Interviewer: The target is a leucine-rich repeat domain-containing protein from Coriobacteriales, possibly just one domain of it.

Its sequence is MATYDHANTNYWSYGHQSITDVTGMGNLCGVREMQHTFNSCTALVEVDLSGLDPSSLEDLTYTFGGCSALVTIWVDSDWALPASGVSGFQTFYQCTSLVGGAGTTYASSRAGYQYMRIDGVGGAGYLTAKTS

The starting design, an 89-residue minibinder, is MSMLEKLKSVLKELVKEGFLSPEDRAKLIEIGSKDEEIKQGIIEASKAIFEVGSKEDFKEFVKKFLSAKTEEEQLEVLHDAVEKYWKLR

A model of the two together, with the target as the first chain:
Amino acid sequence: MATYDHANTNYWSYGHQSITDVTGMGNLCGVREMQHTFNSCTALVEVDLSGLDPSSLEDLTYTFGGCSALVTIWVDSDWALPASGVSGFQTFYQCTSLVGGAGTTYASSRAGYQYMRIDGVGGAGYLTAKTS
Amino acid sequence: MSMLEKLKSVLKELVKEGFLSPEDRAKLIEIGSKDEEIKQGIIEASKAIFEVGSKEDFKEFVKKFLSAKTEEEQLEVLHDAVEKYWKLR
Repeated sequence: MATYDHANTNYWSYGHQSITDVTGMGNLCGVREMQHTFNSCTALVEVDLSGLDPSSLEDLTYTFGGCSALVTIWVDSDWALPASGVSGFQTFYQCTSLVGGAGTTYASSRAGYQYMRIDGVGGAGYLTAKTS
Repeated sequence: MSMLEKLKSVLKELVKEGFLSPEDRAKLIEIGSKDEEIKQGIIEASKAIFEVGSKEDFKEFVKKFLSAKTEEEQLEVLHDAVEKYWKLR
């Protein structure tokens, strides 16, 4: 049985009110679960996920839930969720300031894990490709 | 396994363990079959309550969820359940 401690970021910054930026997530490998990772990080404005390999992701439940100040999530330009085996309830719950790289703005009808994709690649999304 | 199959399986276990009536299982499946986000929410709320809640907690959740009159109210009930019981883990 794989332990929940290995390759997961569940509740890493849950409720942290002073974090404004996150970087360095690309130093992780084999990440499967990101449940509530930044849930209620109300001061968070920008998240840089460059370097993070999404190929093992399985659960994005509330990853950014309540990040009401979050504007930009950066990923590598080749970011793609696995074709199957990934899910997540309300990944972007109340991310009311969030804007995708092609201009998609937040809507409560677009809050699930499906929108953890580069905006304009396969449809509307909330991620922005990092060009460098 | 499809999300519908996951929903049916989770709820079958809850019936087996005495958390959920077969009648209410059928109602939850019917509602969840029509909306992917609600289906995912039922699965997540059910797992959370089964893991750390009581049978009475689950009965109260089901009663509240089935009483919701709009999709927005249904999602709110699901959100509240998931957040409440995740914090108890």

How does it sit on the target?

Designer: The design is helical, and the model finds no reliable placement for it. Every structure and binding outcome here is a computed prediction, not a measurement.

Interviewer: I'm tempted to drop the binder mutation E to R at position 37. Would I miss a better binder?

Designer: No, predicted binding declines. This reverses a charge on helix 3, but neither version docks convincingly, so contacts can't tell us why.

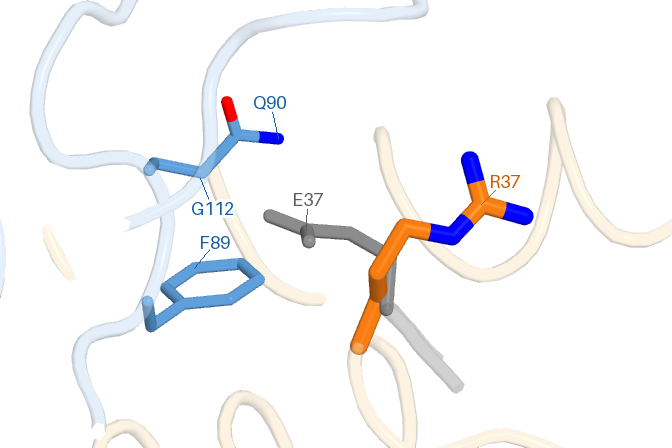
E to R at position 37 near target F89, Q90 and G112, with the old side chain gray, the new one orange and target residues blue. The close-ups each come from a single predicted structure, whose polar contacts are dashed; the text goes by what most predictions agree on, which may be fewer bonds.

Interviewer: Should I expect L to A at position 75 to change binding?

Designer: Yes, for the worse, by prediction. Alanine strips hydrophobic bulk from helix 5. The pose stays uncertain, so the cause does too.

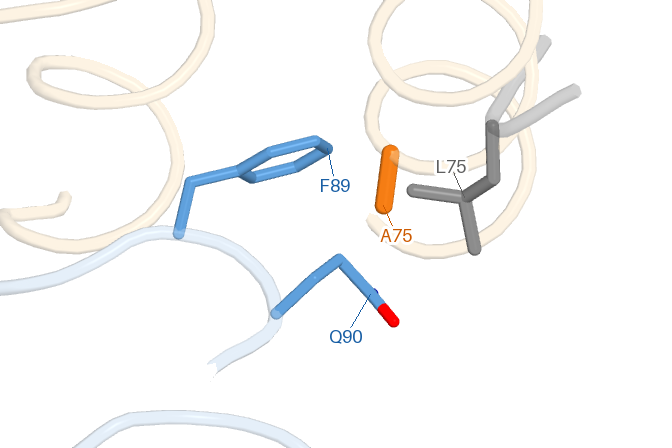
L to A at position 75, with target F89 and Q90.

Interviewer: Classify Q to I at position 40: is binding increased, decreased or unchanged?

Designer: Increased in the model, and this mutant becomes the incumbent. A credible pose appears, with I40 on helix 3 resting against target G88, F89 and Y113. A branched hydrocarbon probably suits that largely aromatic patch better than a polar amide does.

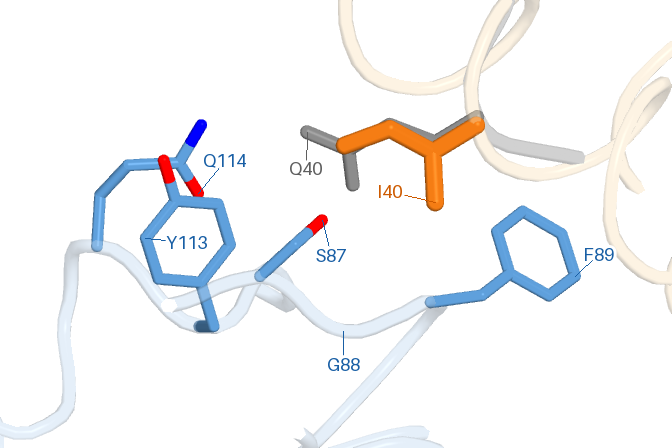
Q to I at position 40, with target S87, G88, F89, Y113 and Q114.

Interviewer: Would I miss anything by dropping a mutant with E to F at position 37, L to F at 78, V to L at 82 and E to Y at 83?

Designer: No, predicted binding falls sharply, and the pose dissolves. In the incumbent, binder E37, L78 and V82 all touch target F89, with E37 also hydrogen-bonding to target Q90. Larger side chains may crowd this area, but I can't single one out.

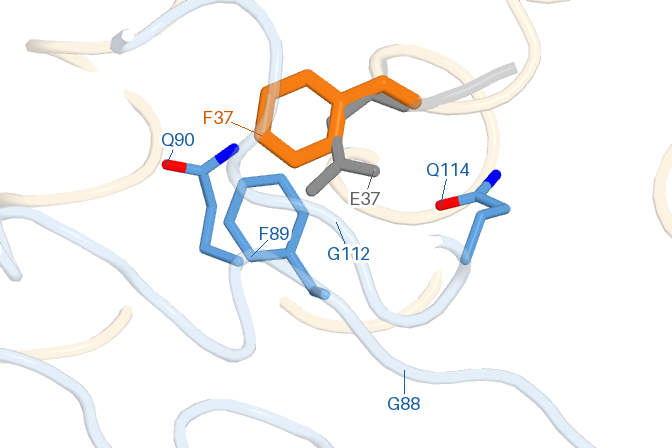
E to F at position 37, laid onto the earlier design's pose, with target G88, F89, Q90, G112 and Q114.

Interviewer: Does binding stay intact with E to D at position 36, I to Y at 40, E to D at 83 and R to M at 89?

Designer: It's predicted to get much worse, with no dependable docking. Binder E36, E83 and R89 only graze the target, so replacing the well-seated I40 with a bulky tyrosine is a suspect, though it isn't tested alone.

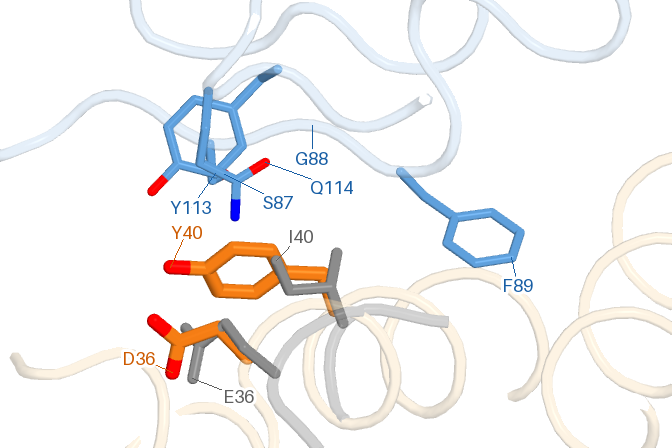
I to Y at position 40 and E to D at 36, with target S87, G88, F89, Y113 and Q114.

Interviewer: How would you classify E to A at position 83?

Designer: Decreased, the model says, and the placement becomes unreliable. E83 on helix 5 merely brushes target Y14, a contact too faint to explain the loss.

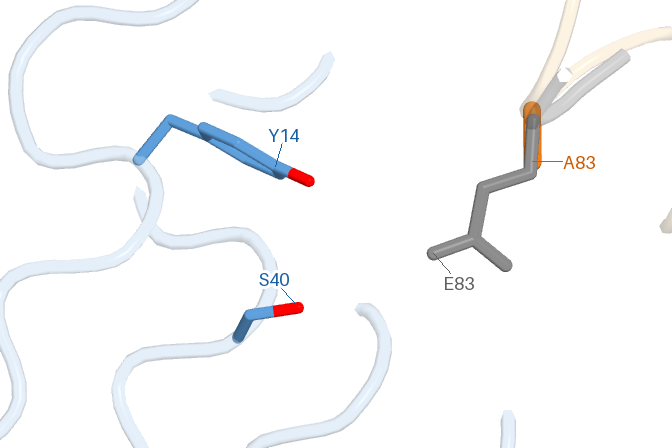
E to A at position 83, with target Y14 and S40.

Interviewer: Can I drop E to D at position 44 without missing a gain?

Designer: Yes, computed binding is far weaker, and the pose is lost. E44 on helix 3 leans on target F89, near the like-charged target D59. Aspartate keeps the charge but is a carbon shorter, perhaps too short to cover the ring.

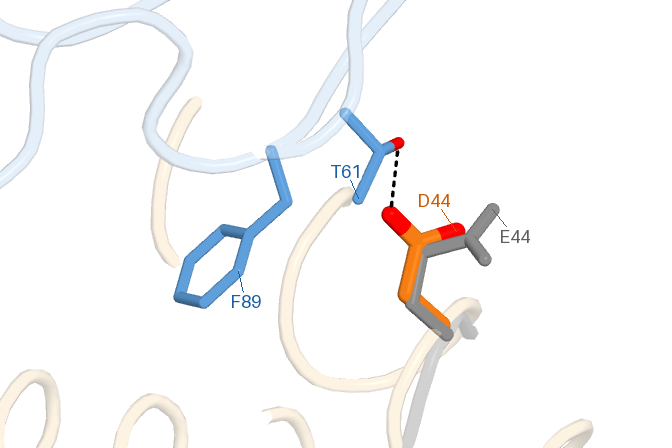
E to D at position 44, with target T61 and F89.

Interviewer: Should I expect H to F at position 79 to change binding?

Designer: Expect it to be much worse. H79 on helix 5 lies against target Y62 and Y93 and hydrogen-bonds to them. Phenylalanine can't make those bonds, which may be why this mutant has no settled pose.

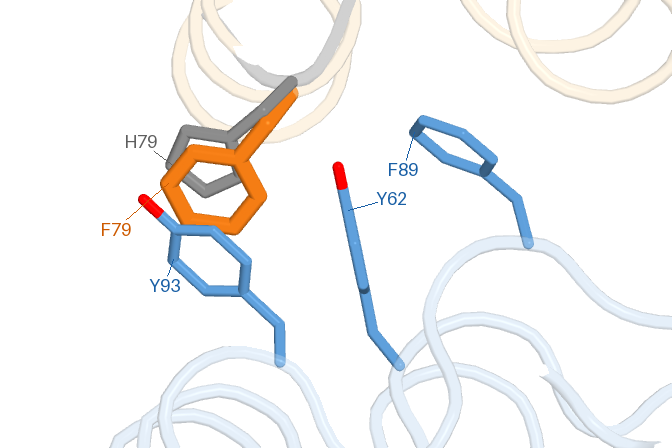
H to F at position 79, with target Y62, F89 and Y93.

Interviewer: Increased, decreased or unchanged for E to K at position 44?

Designer: Essentially unchanged in the prediction, so the incumbent stays. Lysine forms a salt bridge with target D59 but gives up the contact with target F89, and binder W86 leaves target Y11 and H36. Gains and losses may cancel.

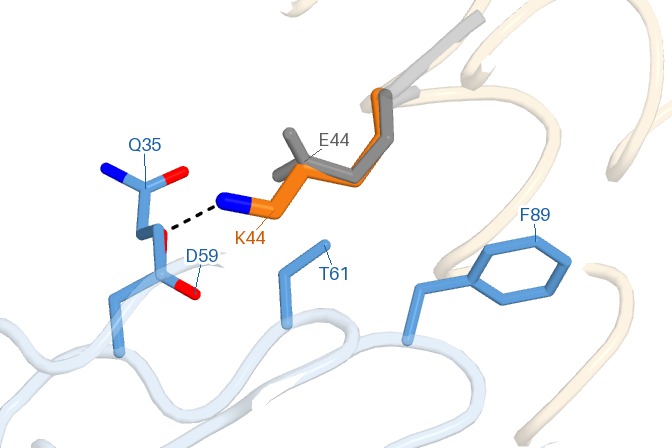
E to K at position 44, with target Q35, D59, T61 and F89.

Interviewer: I'm tempted to drop K to M at position 87. Would I miss a better binder?

Designer: No, it's predicted to bind about the same, and isn't kept. Methionine settles against target Y14, which lysine only skims, but this contact late in helix 5 seems to add little.

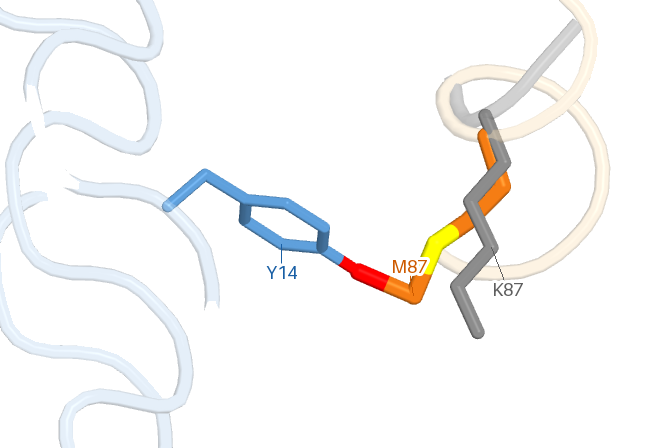
K to M at position 87, with target Y14.

Interviewer: Does H to N at position 79 leave binding intact or change it?

Designer: It changes it greatly for the better in the model, giving a new incumbent. Asparagine trades the hydrogen bond to target Y93 for one to Q90, still bonds to Y62, and nestles against F89, Q90 and Y93. Binder E44 also gains contact with target T61, and binder E83 with target Y62 and Y93. A small amide that both donates and accepts hydrogen bonds may let helix 5 sit closer.

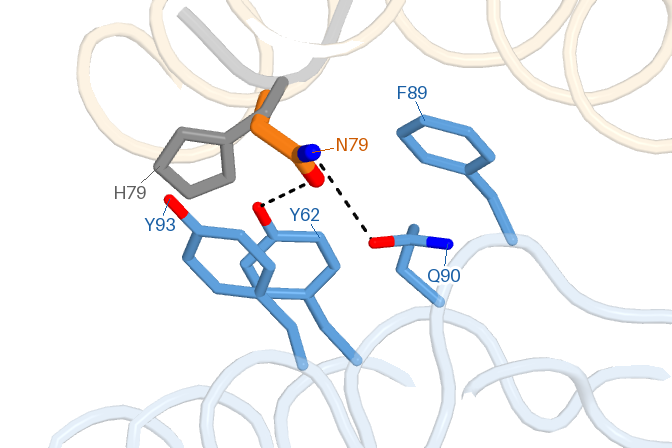
H to N at position 79, with target Y62, F89, Q90 and Y93.

Interviewer: Classify L to F at position 75.

Designer: Predicted binding is greatly decreased. Either side chain touches target F89, so the contacts don't explain it. Since alanine also fares worse, in the starting design, leucine may be the size that fits.

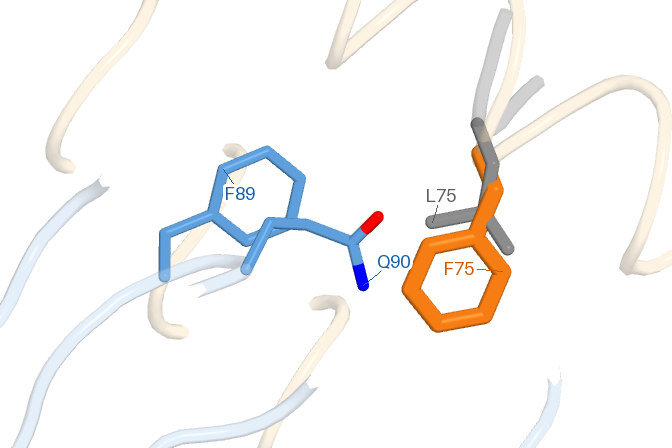
L to F at position 75, with target F89 and Q90.

Interviewer: Would dropping L to R at position 78 cost me a better binder?

Designer: No, modelled binding is far worse, with no trustworthy pose. L78 on helix 5 presses on target F89, and a long, charged side chain probably suits that greasy contact poorly.

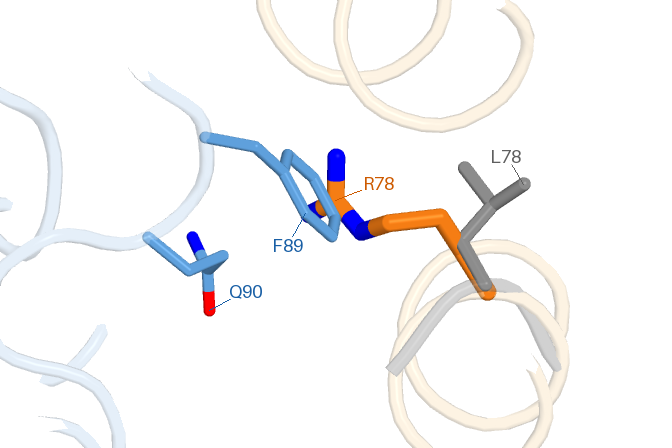
L to R at position 78, laid onto the earlier design's pose, with target F89 and Q90.

Interviewer: Should I expect E to H at position 37 to change binding?

Designer: Yes, a steep decline is predicted. Histidine touches target F89, Q90 and G112 and keeps the hydrogen bond to Q90's backbone, but loses the one to its side chain. Binder E44, N79 and E83 shed contacts too, suggesting the ring disturbs the wider fit.

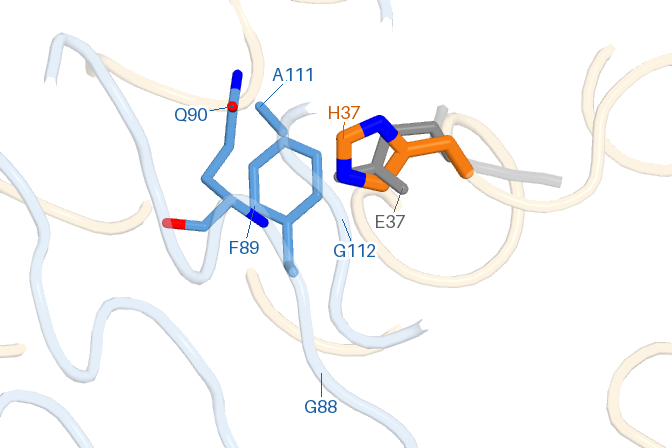
E to H at position 37, with target G88, F89, Q90, A111 and G112.

Interviewer: And how do you classify N to R at position 79?

Designer: Strongly decreased, by prediction. Arginine still bonds to target Q90 but no longer to Y62, while binder E44, V82 and R89 lose contact with target T61, Y62 and Y11 respectively. Its length may push the surfaces apart.

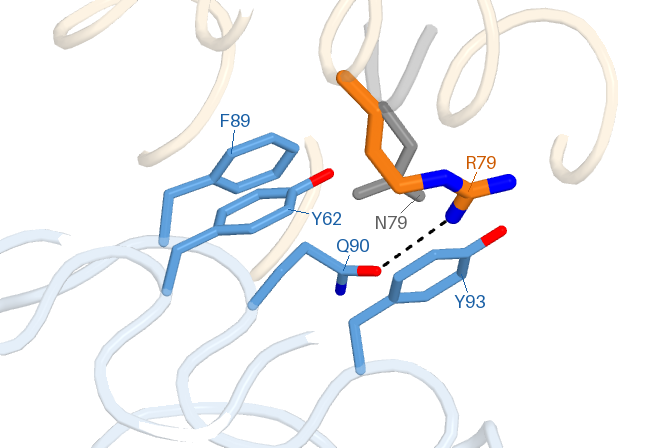
N to R at position 79, with target Y62, F89, Q90 and Y93.

Interviewer: I'm tempted to drop a mutant with S to E at position 9, K to A at 39, A to L at 48 and F to L at 65. Would I miss a better binder?

Designer: Yes, keep it; it's predicted to bind better and becomes the incumbent. These positions, on helices 1, 3 and 4, make no lasting target contact before or after. Binder E36 gains a hydrogen bond to target Q114, while binder E44 leaves target T61 and binder E83 leaves target Y93. The benefit may come through the binder's own packing, and no single mutation can take the credit.

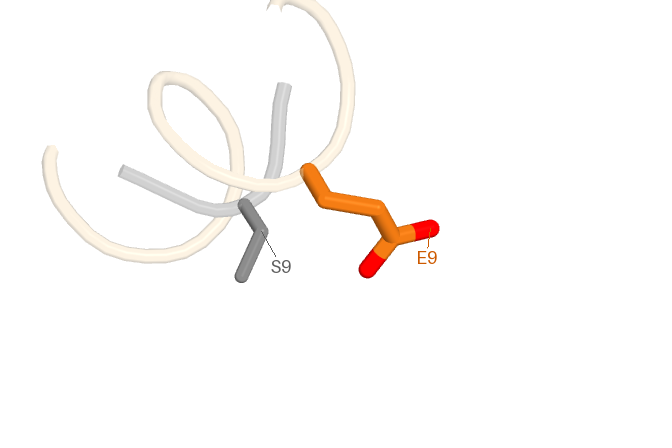
S to E at position 9, with no target residue close enough to draw.

Interviewer: Is binding left intact by E to A at position 37, G to F at 41, N to Q at 79 and E to K at 83?

Designer: No, it's expected to be far worse, and the docking becomes uncertain. Alanine can't reproduce E37's bonds to target Q90, phenylalanine adds bulk beside target F89, and the other mutations alter residues that meet target Y62. Any could contribute.

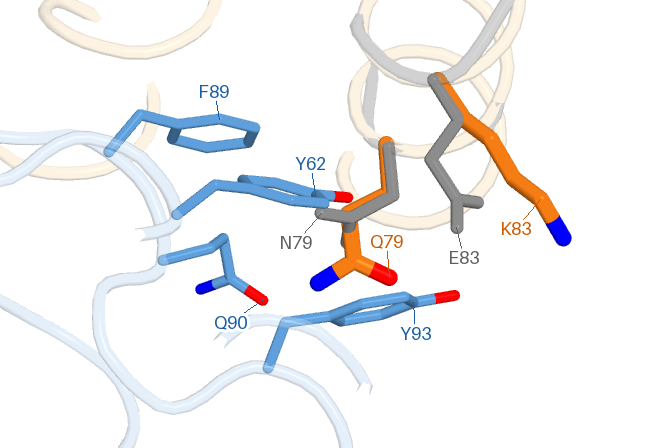
N to Q at position 79 and E to K at 83, laid onto the earlier design's pose, with target Y62, F89, Q90 and Y93.

Interviewer: Classify E to N at position 37, E to L at 44, N to Q at 79 and W to E at 86, together.

Designer: Heavily decreased in the model, although binder N37 and Q79 preserve the hydrogen bonds at their positions and L44 still meets target F89. Binder L75 and Q79 lose touch with that ring, and W86's packing against target Q35 and H36 gives way to a hydrogen bond with H36. Lost packing may be the cost, but the mutations can't be separated.

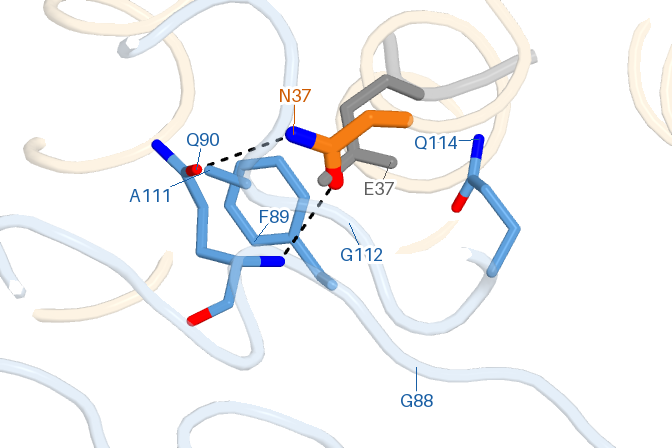
E to N at position 37, with target G88, F89, Q90, A111, G112 and Q114.

Interviewer: Would I miss a better binder by dropping W to K at position 86?

Designer: No, predicted binding declines. Lysine still touches target H36 and adds a hydrogen bond to target N39, but loses Q35. Tryptophan's broad ring probably covers this patch better.

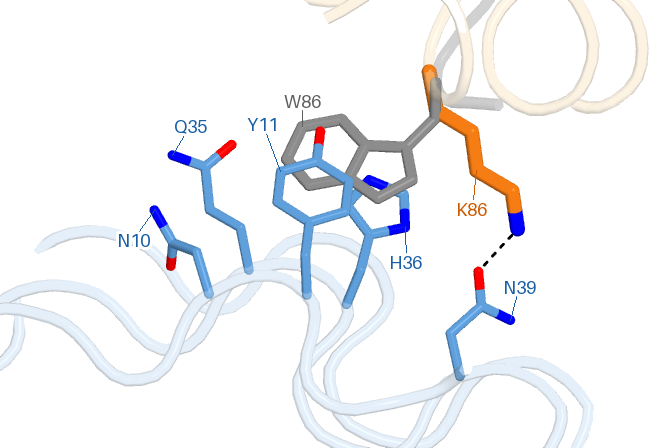
W to K at position 86, with target N10, Y11, Q35, H36 and N39.

Interviewer: Which design comes out best?

Designer: The one carrying I40 and N79 together with E9, A39, L48 and L65. It has a confident modelled interface and is predicted to bind far better than the start.

Its sequence is MSMLEKLKEVLKELVKEGFLSPEDRAKLIEIGSKDEEIAIGIIEASKLIFEVGSKEDFKEFVKKLLSAKTEEEQLEVLNDAVEKYWKLR

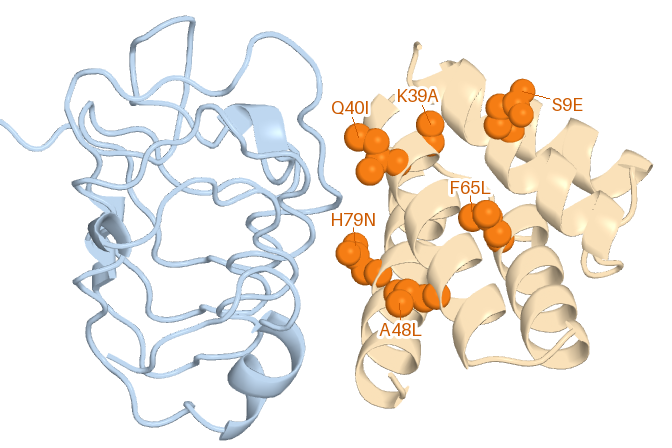
The whole final complex, with the target pale blue, the binder pale orange and side chains that differ from the start as orange spheres.

Interviewer: So what does this target want from a binder?

Designer: The predictions favor helices 3 and 5 closing around target F89, in a loop, with medium-sized hydrophobic side chains: binder I40, L75, L78 and V82. Beside these, they favor glutamate at 37 bonding to target Q90, and a compact asparagine at 79 bonding to target Y62 and Q90. Further out, they favor tryptophan at 86 against target Q35 and H36, and glutamate at 83 against Y62. Binder position 44 takes a long side chain of either charge.

They disfavor shortening binder positions 44, 75 or 83, a ring at 37 or 75, arginine at 37, 78 or 79, and phenylalanine at 79. A new salt bridge or hydrogen bond brings no predicted gain in the mutants that give up packing for it.